# Side-chain changes in a nanobody designed against an aspartyl protease

Target, an aspartyl protease (possibly a single domain) from unclassified Acidobacteriota: MKAGVPAMGMFEVKVKLASLTAPGRTEEVSLLVDTGATLSWIPREVLQKLGVTALSRLPFSLADGRRLERDVTAVLVTFDGRKAPVEVAFGEPGEEAVLGATALEGLGFMVEPVAKKLIPRDLLAL

Starting nanobody: QVQLVETGGGLVQAGGSLRLSCAASGRPSSLRLMAWFRQAPGTEREFVALIGINGPDAYADSVKGRFVISRDNDKNMAYLQMNSLKSEDTAIYYCGASTIRIGSGQMVPRNWFYWGQGTQVTVSS

The predicted pose of the binder on its target:
């Protein structure tokens, strides 16, 4: 049984990340599903293995009110047969690796908190 | 809410050039990345090029050296200059744009990445 997964609907999923410019370069990573995070946070070492570079540096607000800046890039994310380009932040050592709201929306999944899984959803085009 | 409109597609002979334009309207001051993707019949939409608000840019290997992305932030335009066109470049070209606002602390955008309706590029041999 995996320890550290909170009982209140928190769970991890394994996704495949790929470089946009060289999509055959892929890495799998386990991410905590976190609809409270706008961007996904990917360990820097995973992004470095993909060979992707920062495209911008953006400020983020932490839950305790502190602000910090992080490099941001774009990758292809694949989960359960769905694929989308998403912006992700470079996570530093010790930071939680998370699948954030923009990745969930781009892939077309919603969170089922009781079953602790992602459910495919077709979004209305309007 | 951002709307994207692509123009400049058409029929061109192999070896020729074409310039695509993407106009953003609505709330364009929120644009972050602008990008071009393309899709040929029976294939998945594939990445072509992207550009950040202050650079940098990036290109798919298949177009590097032939295509140039640029943007005019004052006019909220992105451009794709396509040179040395090949039949393999035939596709519908879609403009995409990221609209995420980080650090505002208010709303997570429901449509974080907007797509235009696309413009057809056909390269005849």
């Amino acid at each position: 049984m995996k320890a550290g997964v909170p009982a209140m609907g928190m769970f991890e999923v394994k996704v495949k990340l790929a470089s946009l410019t060289a999509p055959g370069r892929t890495e799998e990573v386990s991410l905590l599903v976190d609809t409270g995070a706008t961007l996904s946070w990917i360990p820097r070492e995973v992004l470095q293995k993909l060979g992707v570079t920062a495209l911008s540096r953006l400020p983020f607000s932490l839950a305790d009110g502190r602000r910090l800046e992080r490099d941001v890039t774009a990758v292809l994310v694949t989960f359960d047969g769905r694929k989308a380009p998403v912006e992700v932040a470079f996570g530093e050592p010790g930071e939680e690796a998370v699948l954030g709201a923009t990745a969930l929306e781009g892939l077309g999944f919603m969170v089922e908190p009781v079953a602790k899984k992602l459910i495919p959803r077709d979004l209305l085009a309007l | 809410q951002v709307q994207l409109v692509e123009t400049g597609g058409g029929l061109v002979q192999a070896g020729g050039s074409l310039r695509l334009s993407c106009a953003a309207s609505g709330r364009p001051s929120s644009l972050r990345l602008m990008a071009w993707f393309r899709q040929a019949p029976g294939t998945e939409r594939e990445f072509v090029a992207l550009i950040g608000i202050n650079g940098p840019d990036a290109y798919a290997d298949s177009v590097k050296g032939r295509f140039v992305i640029s943007r005019d932030n004052d006019k909220n335009m992105a451009y794709l200059q396509m040179n040395s066109l090949k039949s393999e470049d035939t596709a519908i070209y879609y403009c995409g744009a990221s609209t995420i606002r980080i650090g505002s602390g208010q709303m997570v955008p429901r449509n974080w990445f907007y797509w235009g309706q696309g413009t057809q590029v056909t390269v005849s041999s």

The site on the target comprised strand residues L55 to S61, R67, A74, K83 and P85 to E87, helix residues T102, E105 and G106, and loop residues including L20, T21, T38 and L39. All structures and binding outcomes described here were computed, not measured. Numbering runs sequentially along each chain, without an antibody scheme.

In the starting model, the nanobody's CDR1 and CDR2 gathered around target L55, while CDR3 reached target L39, L58, F60, E87, T102 and E105. In the framework, F37 and W115 rested on target P85, F47 lay against target L20 and T21, and E44 formed a salt bridge with target K83. Each variant was compared with the template, the best design up to that point.

## G55V

Binder G55, in CDR2, had no stable contact with the target. With valine engineered into this position, the nanobody was predicted to be a much looser partner, and the change was dropped.

The variant could not be placed on the target with confidence. Glycine permits backbone conformations that a branched residue resists, so valine may have distorted the loop.

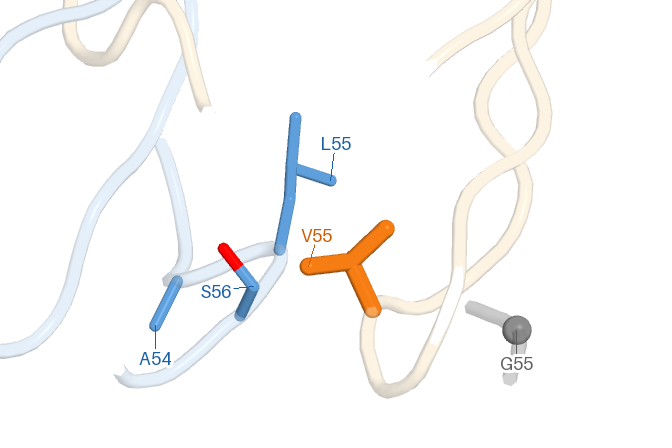
G55V superimposed on the template's pose near target A54, L55 and S56, with the old side chain gray, the new one orange and target residues blue. Here and below, any dashes link polar atoms that lie close in one sampled model; only those that persist from model to model count as bonds in the text.

## L50F and W112Y

Binder L50, in CDR2, packed against target L55, and W112, in CDR3, lay on target T102 and E105. When L50F and W112Y were introduced together, predicted binding declined sharply, and the template was retained.

No reliable complex emerged. Phenylalanine may have crowded target L55, or tyrosine may have covered the helix less well than tryptophan, but the two effects could not be separated.

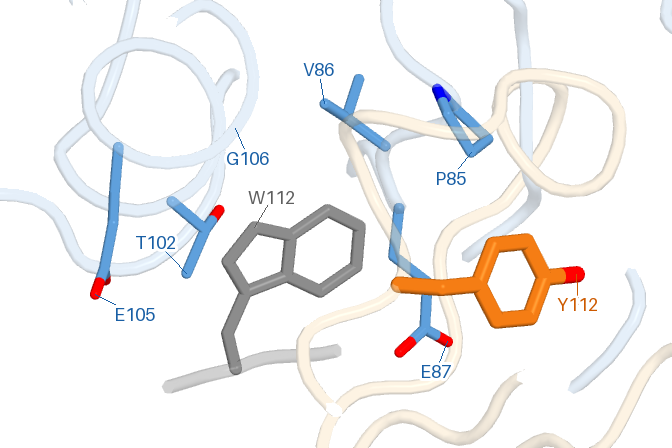
W112Y superimposed on the template's pose near target P85, V86, E87, T102, E105 and G106.

## G52S, M107P and R110S

Binder G52 in CDR2 and M107 in CDR3 had no persistent target contacts, and R110 in CDR3 only grazed target E105. With G52S, M107P and R110S in place, predicted affinity rose, and this variant became the template.

S52 brushed target L55, while P107 and S110 made no steady contact. Elsewhere, framework D61 gained a backbone-to-backbone hydrogen bond with target T21. Proline may have stiffened CDR3, but the contacts offered little explanation, and no single change could be credited.

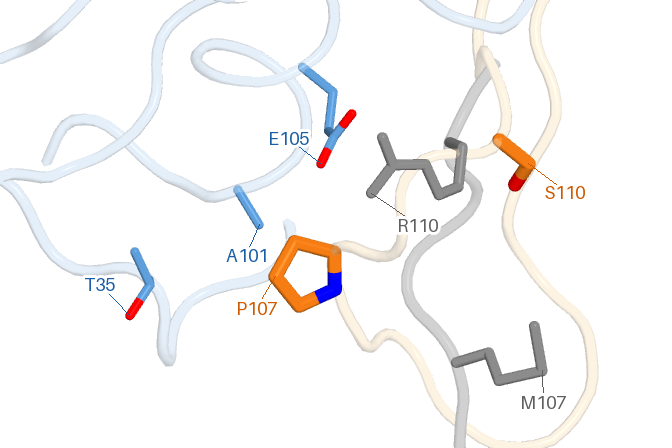
M107P and R110S near target T35, A101 and E105, with the earlier binder superimposed on the variant's pose.

## S98W

Binder S98, near the base of CDR3, hydrogen-bonded to target E87. Once tryptophan was engineered in, the target was predicted to find the nanobody a tighter partner, and the change was carried forward.

W98 packed against target A74, P85 and E87 and hydrogen-bonded to the P85 backbone, while binder W115 lost its contact with P85. The large ring probably covered strand surface that serine had left open, outweighing the lost interactions.

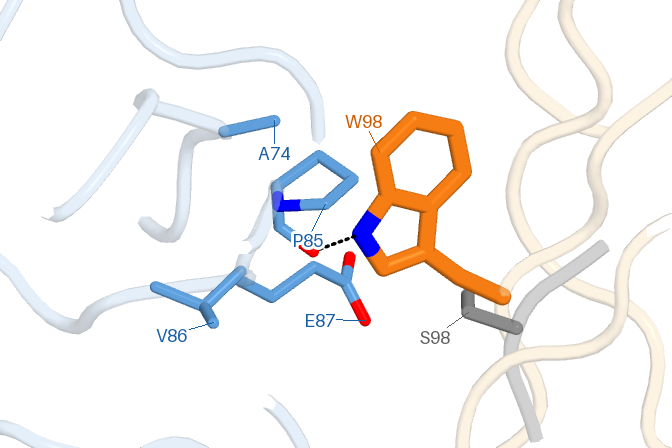
S98W beside target A74, P85, V86 and E87.

## R32Y and S52G

Binder R32, in CDR1, hydrogen-bonded to target S56, packed on L58 and formed a salt bridge with E87. Binder S52 lightly touched target L55. When R32Y and the reversion S52G were introduced, computed binding fell steeply, and neither was kept.

The binding pose became uncertain. Tyrosine cannot replace arginine's positive charge, and glycine at 52 had been tolerated in the starting design. R32Y was therefore the likelier cause, although it was not tested alone.

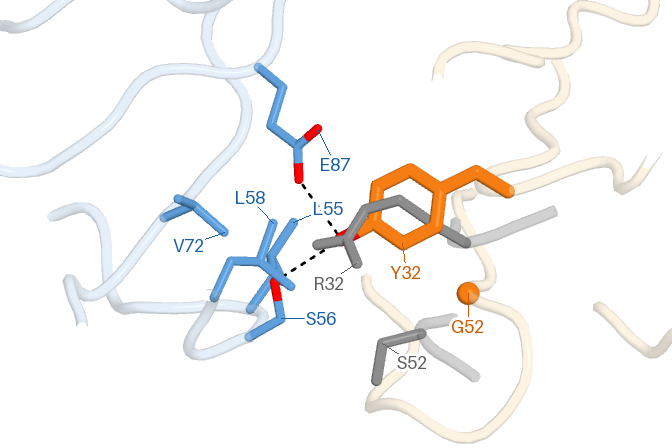
R32Y and S52G beside target L55, S56, L58, V72 and E87.

## N54Q and W98F

Binder N54, in CDR2, had no lasting target contact, whereas W98 packed on target A74, P85 and E87 and bonded to the P85 backbone. Putting N54Q and W98F into the binder raised its predicted affinity, and the variant became the template.

Q54 packed on target S56 and hydrogen-bonded to the backbone of target R57, probably because its extra methylene brought the amide within reach. F98 gave up the hydrogen bond but lay on target P85, V86 and E87. Binder S52 also settled against target L55, and I100 against target E87. Either change, or both, could have produced the gain.

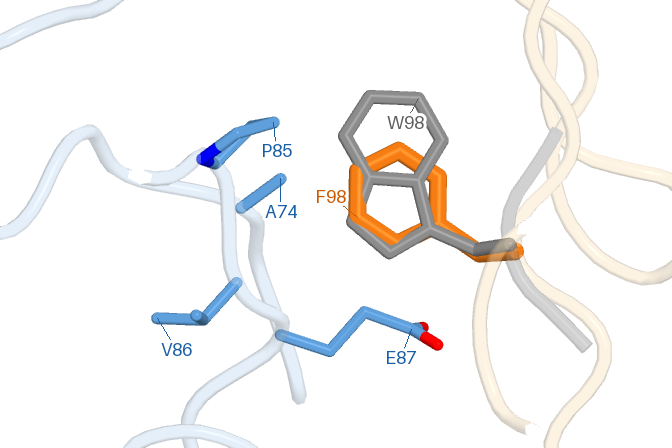
W98F beside target A74, P85, V86 and E87.

## L33Y

Binder L33, in CDR1, packed against target L55 and E87. With tyrosine engineered in its place, the nanobody was expected to be a far looser partner, so leucine stayed.

Y33 kept both contacts and added hydrogen bonds to target S56 and E87. However, CDR3 lost the packing of I100 on target E87, I102 on target P59 and Q106 on target F60. The larger side chain appeared to gain local bonds at the cost of the fit farther away.

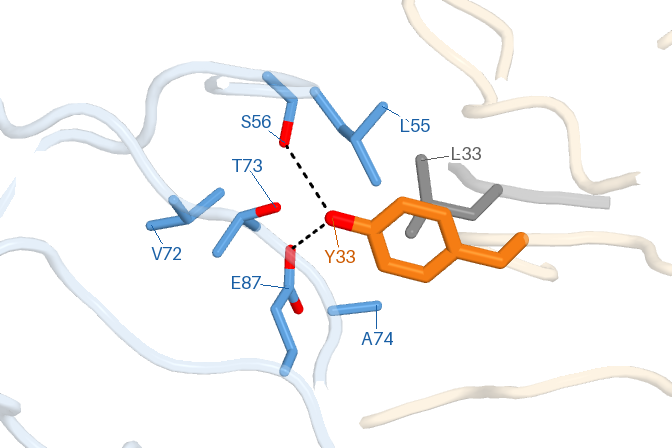
L33Y beside target L55, S56, V72, T73, A74 and E87.

## P56K, F98W and N111S

Binder P56, in CDR2, rested on target L55, and F98 on target P85, V86 and E87. N111, in CDR3, had no stable contact in this template. When P56K, F98W and N111S were introduced, modelled binding declined, and the template stood.

K56 hydrogen-bonded to the backbone of target A54, W98 regained its bond to the target P85 backbone, and S111 grazed target E105. Meanwhile, S52 lost its packing on target L55, and Q54 lost its hold on target S56 and R57. These losses suggested a disturbed CDR2, though this variant alone could not establish the cause.

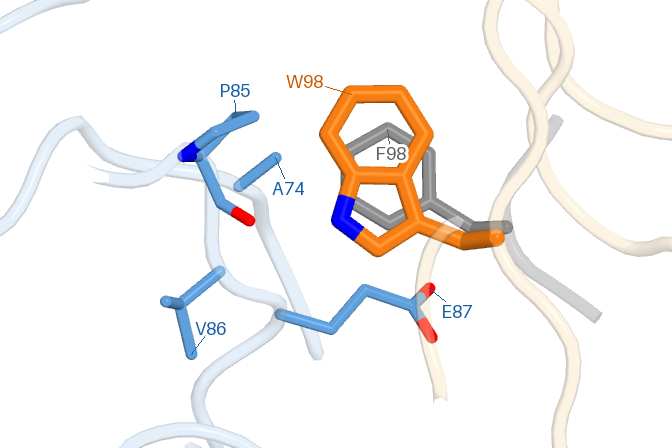
F98W beside target A74, P85, V86 and E87.

## P56K

Binder P56, which packed on target L55, was next changed by itself. With lysine there, predicted affinity fell a long way, and proline was kept.

K56 again bonded to the target A54 backbone, and the same S52 and Q54 contacts disappeared. Proline's constrained backbone probably held CDR2 in a shape that presented its neighbors to the target strand, a role the new hydrogen bond could not replace.

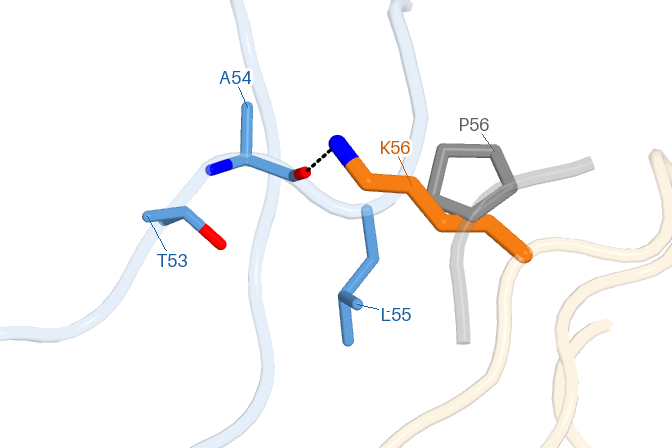
P56K beside target T53, A54 and L55.

## L33F

Binder L33, against target L55 and E87, was replaced with phenylalanine. The target was predicted to find this variant a looser partner, and it was set aside.

F33 preserved both contacts, while Q54 gained a hydrogen bond to target S56 and F98 reached target A74. As with tyrosine, though, I100 came away from target E87 and I102 from target P59. The shared losses implied that an aromatic ring was too bulky here, with or without a hydroxyl.

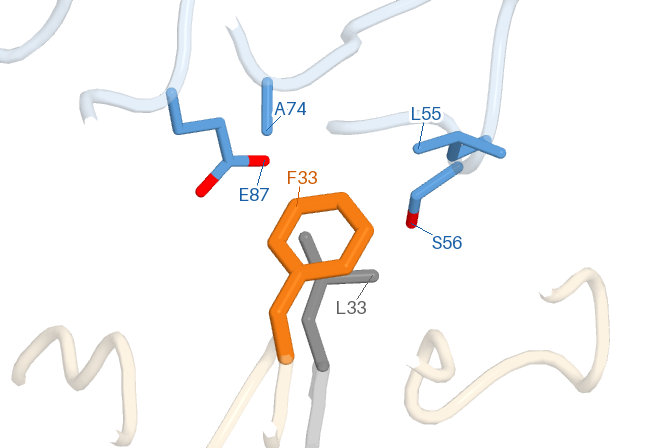
L33F beside target L55, S56, A74 and E87.

## F98I

Binder F98 spanned target P85, V86 and E87. When isoleucine was introduced, predicted binding declined greatly, and the template was unchanged.

I98 touched only target E87. Binder I102, Q106 and W112 also lost their packing on target P59, F60 and V86, respectively. Hydrophobicity alone seemed insufficient, since a shorter, branched side chain did not cover the strand as a flat ring had.

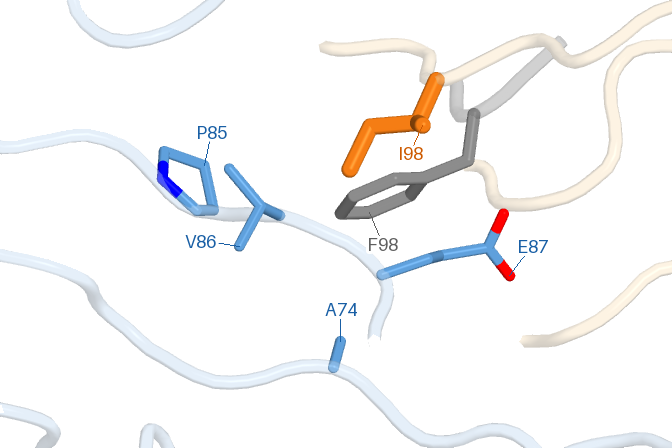
F98I beside target A74, P85, V86 and E87.

## I53D and N111S

Neither binder I53, in CDR2, nor N111 was in steady contact with the target. Putting in I53D and N111S lowered the computed affinity, and both were discarded.

D53 made no stable contact, and S111 hydrogen-bonded to target E87. Binder I100, I102 and Q106 lost their packing on target E87, P59 and F60, respectively. The serine may have shifted CDR3, or the new charge may have unsettled CDR2, but the contacts did not distinguish these possibilities.

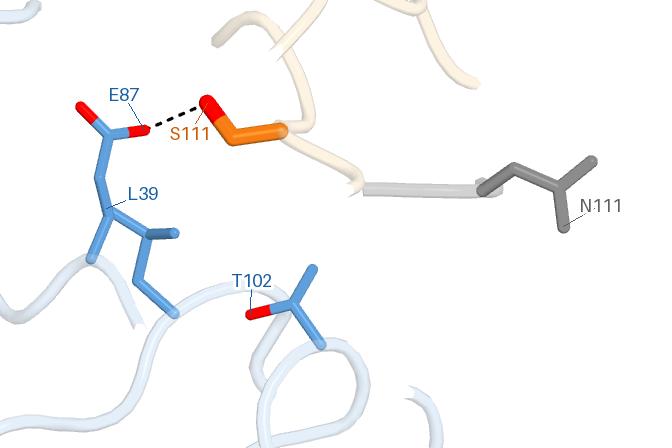
N111S near target L39, E87 and T102, with the earlier binder superimposed on the variant's pose.

## P56K and N111S

This variant changed binder P56, which lay on target L55, and N111, which had no stable contact. With P56K and N111S engineered in, the nanobody was predicted to be a much looser partner, and the template was kept.

K56 bonded to the target A54 backbone and this time also packed on target L55, while S111 made no lasting contact. Q54 again lost target S56 and R57, and I100 lost target E87. Every variant carrying K56 had dislodged Q54, supporting the inference that proline mattered for loop shape.

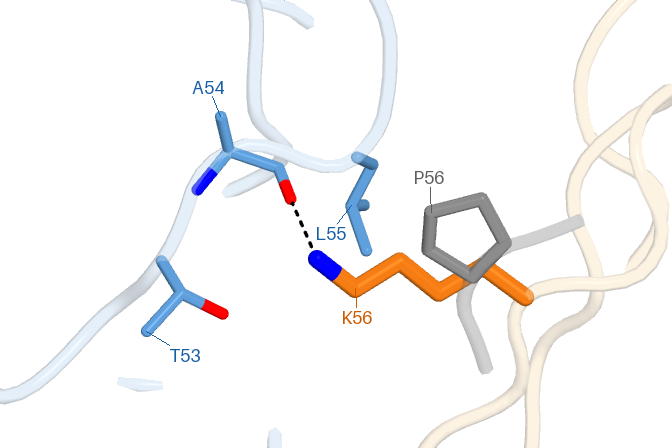
P56K beside target T53, A54 and L55.

## S52W

In the template, binder S52 packed on target L55 and hydrogen-bonded to its backbone. When tryptophan was introduced, modelled binding dropped steeply, and serine was retained.

No dependable pose was found. A position so close to the target backbone probably had room for glycine or serine but not for an indole ring.

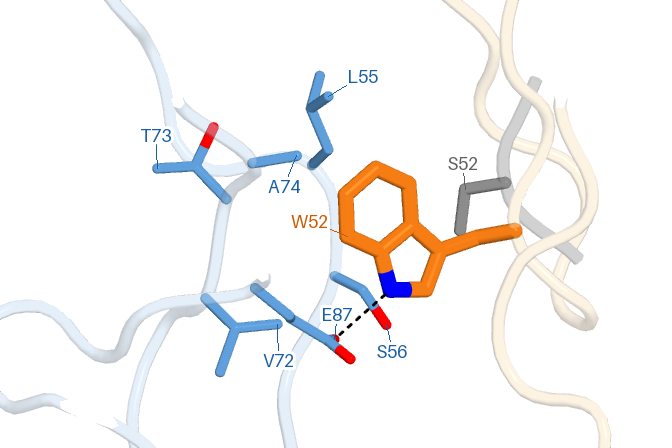
S52W beside target L55, S56, V72, T73, A74 and E87.

## F98R and S110R

Binder F98 covered target P85, V86 and E87, and S110 made only glancing contact with target E105. With F98R and S110R put into the binder, predicted affinity fell sharply, and neither was adopted.

The complex could not be modelled confidently, even though both positions lay near target glutamates. Because the starting design had accommodated R110, replacing the ring at 98 with a flexible, charged side chain was the more plausible cause, though it was not isolated.

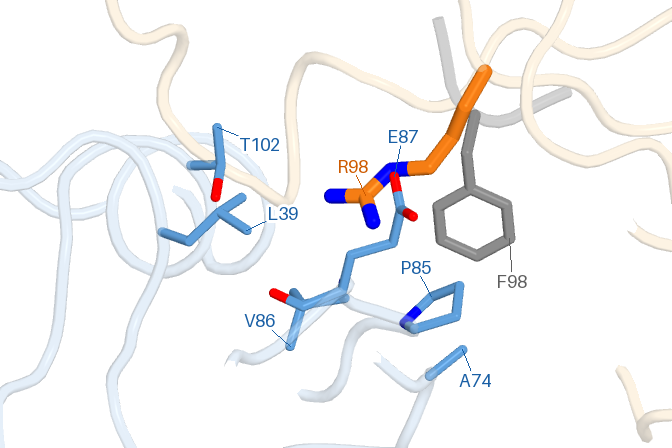
F98R superimposed on the template's pose near target L39, A74, P85, V86, E87 and T102.

## The final design

The best design was the template established by N54Q and W98F. It differed from the start by G52S, N54Q, S98F, M107P and R110S, and was predicted to bind far better, with a confidently modelled interface.

Final nanobody: QVQLVETGGGLVQAGGSLRLSCAASGRPSSLRLMAWFRQAPGTEREFVALISIQGPDAYADSVKGRFVISRDNDKNMAYLQMNSLKSEDTAIYYCGAFTIRIGSGQPVPSNWFYWGQGTQVTVSS

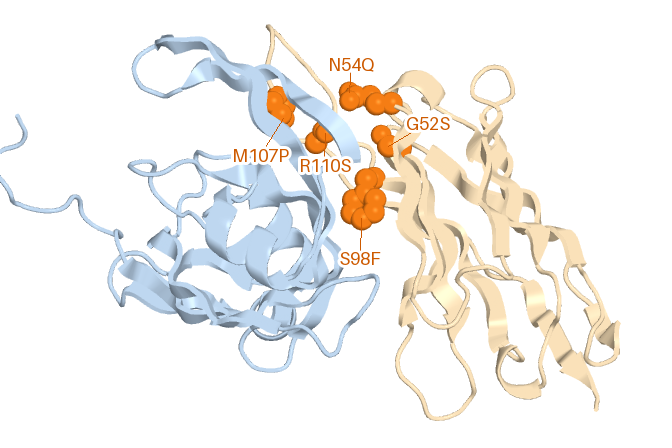
The final complex, with the target pale blue, the binder pale orange and side chains that differ from the start shown as orange spheres.

## What the predictions favored

At target P85 to E87, the predictions favored an aromatic residue at binder position 98, flanked by F37, W112 and F113 on target P85. Tryptophan outperformed serine at 98, and phenylalanine outperformed isoleucine. The two rings were never compared in isolation.

Along target L55 to L58, they favored a close fit: leucine at binder 33, a small serine at 52, glutamine reaching the backbone from 54, and glycine and proline at 55 and 56, probably for loop shape. R32 and L50 also packed here, though they were changed only in combinations.

The rest of the final interface joined binder I100 to target L39 and E87, I102 to P59, S104 to R67, Q106 and P107 to F60, P107 to T38, and W112 to the helix. The framework held target K83 through E44, and the L20 and T21 loop through F47 and D61.

The predictions disfavored aromatic bulk at binder 33 and 52, valine at 55, lysine at 56 and loss of the ring at 98. A new hydrogen bond was a poor trade when packing elsewhere was lost with it.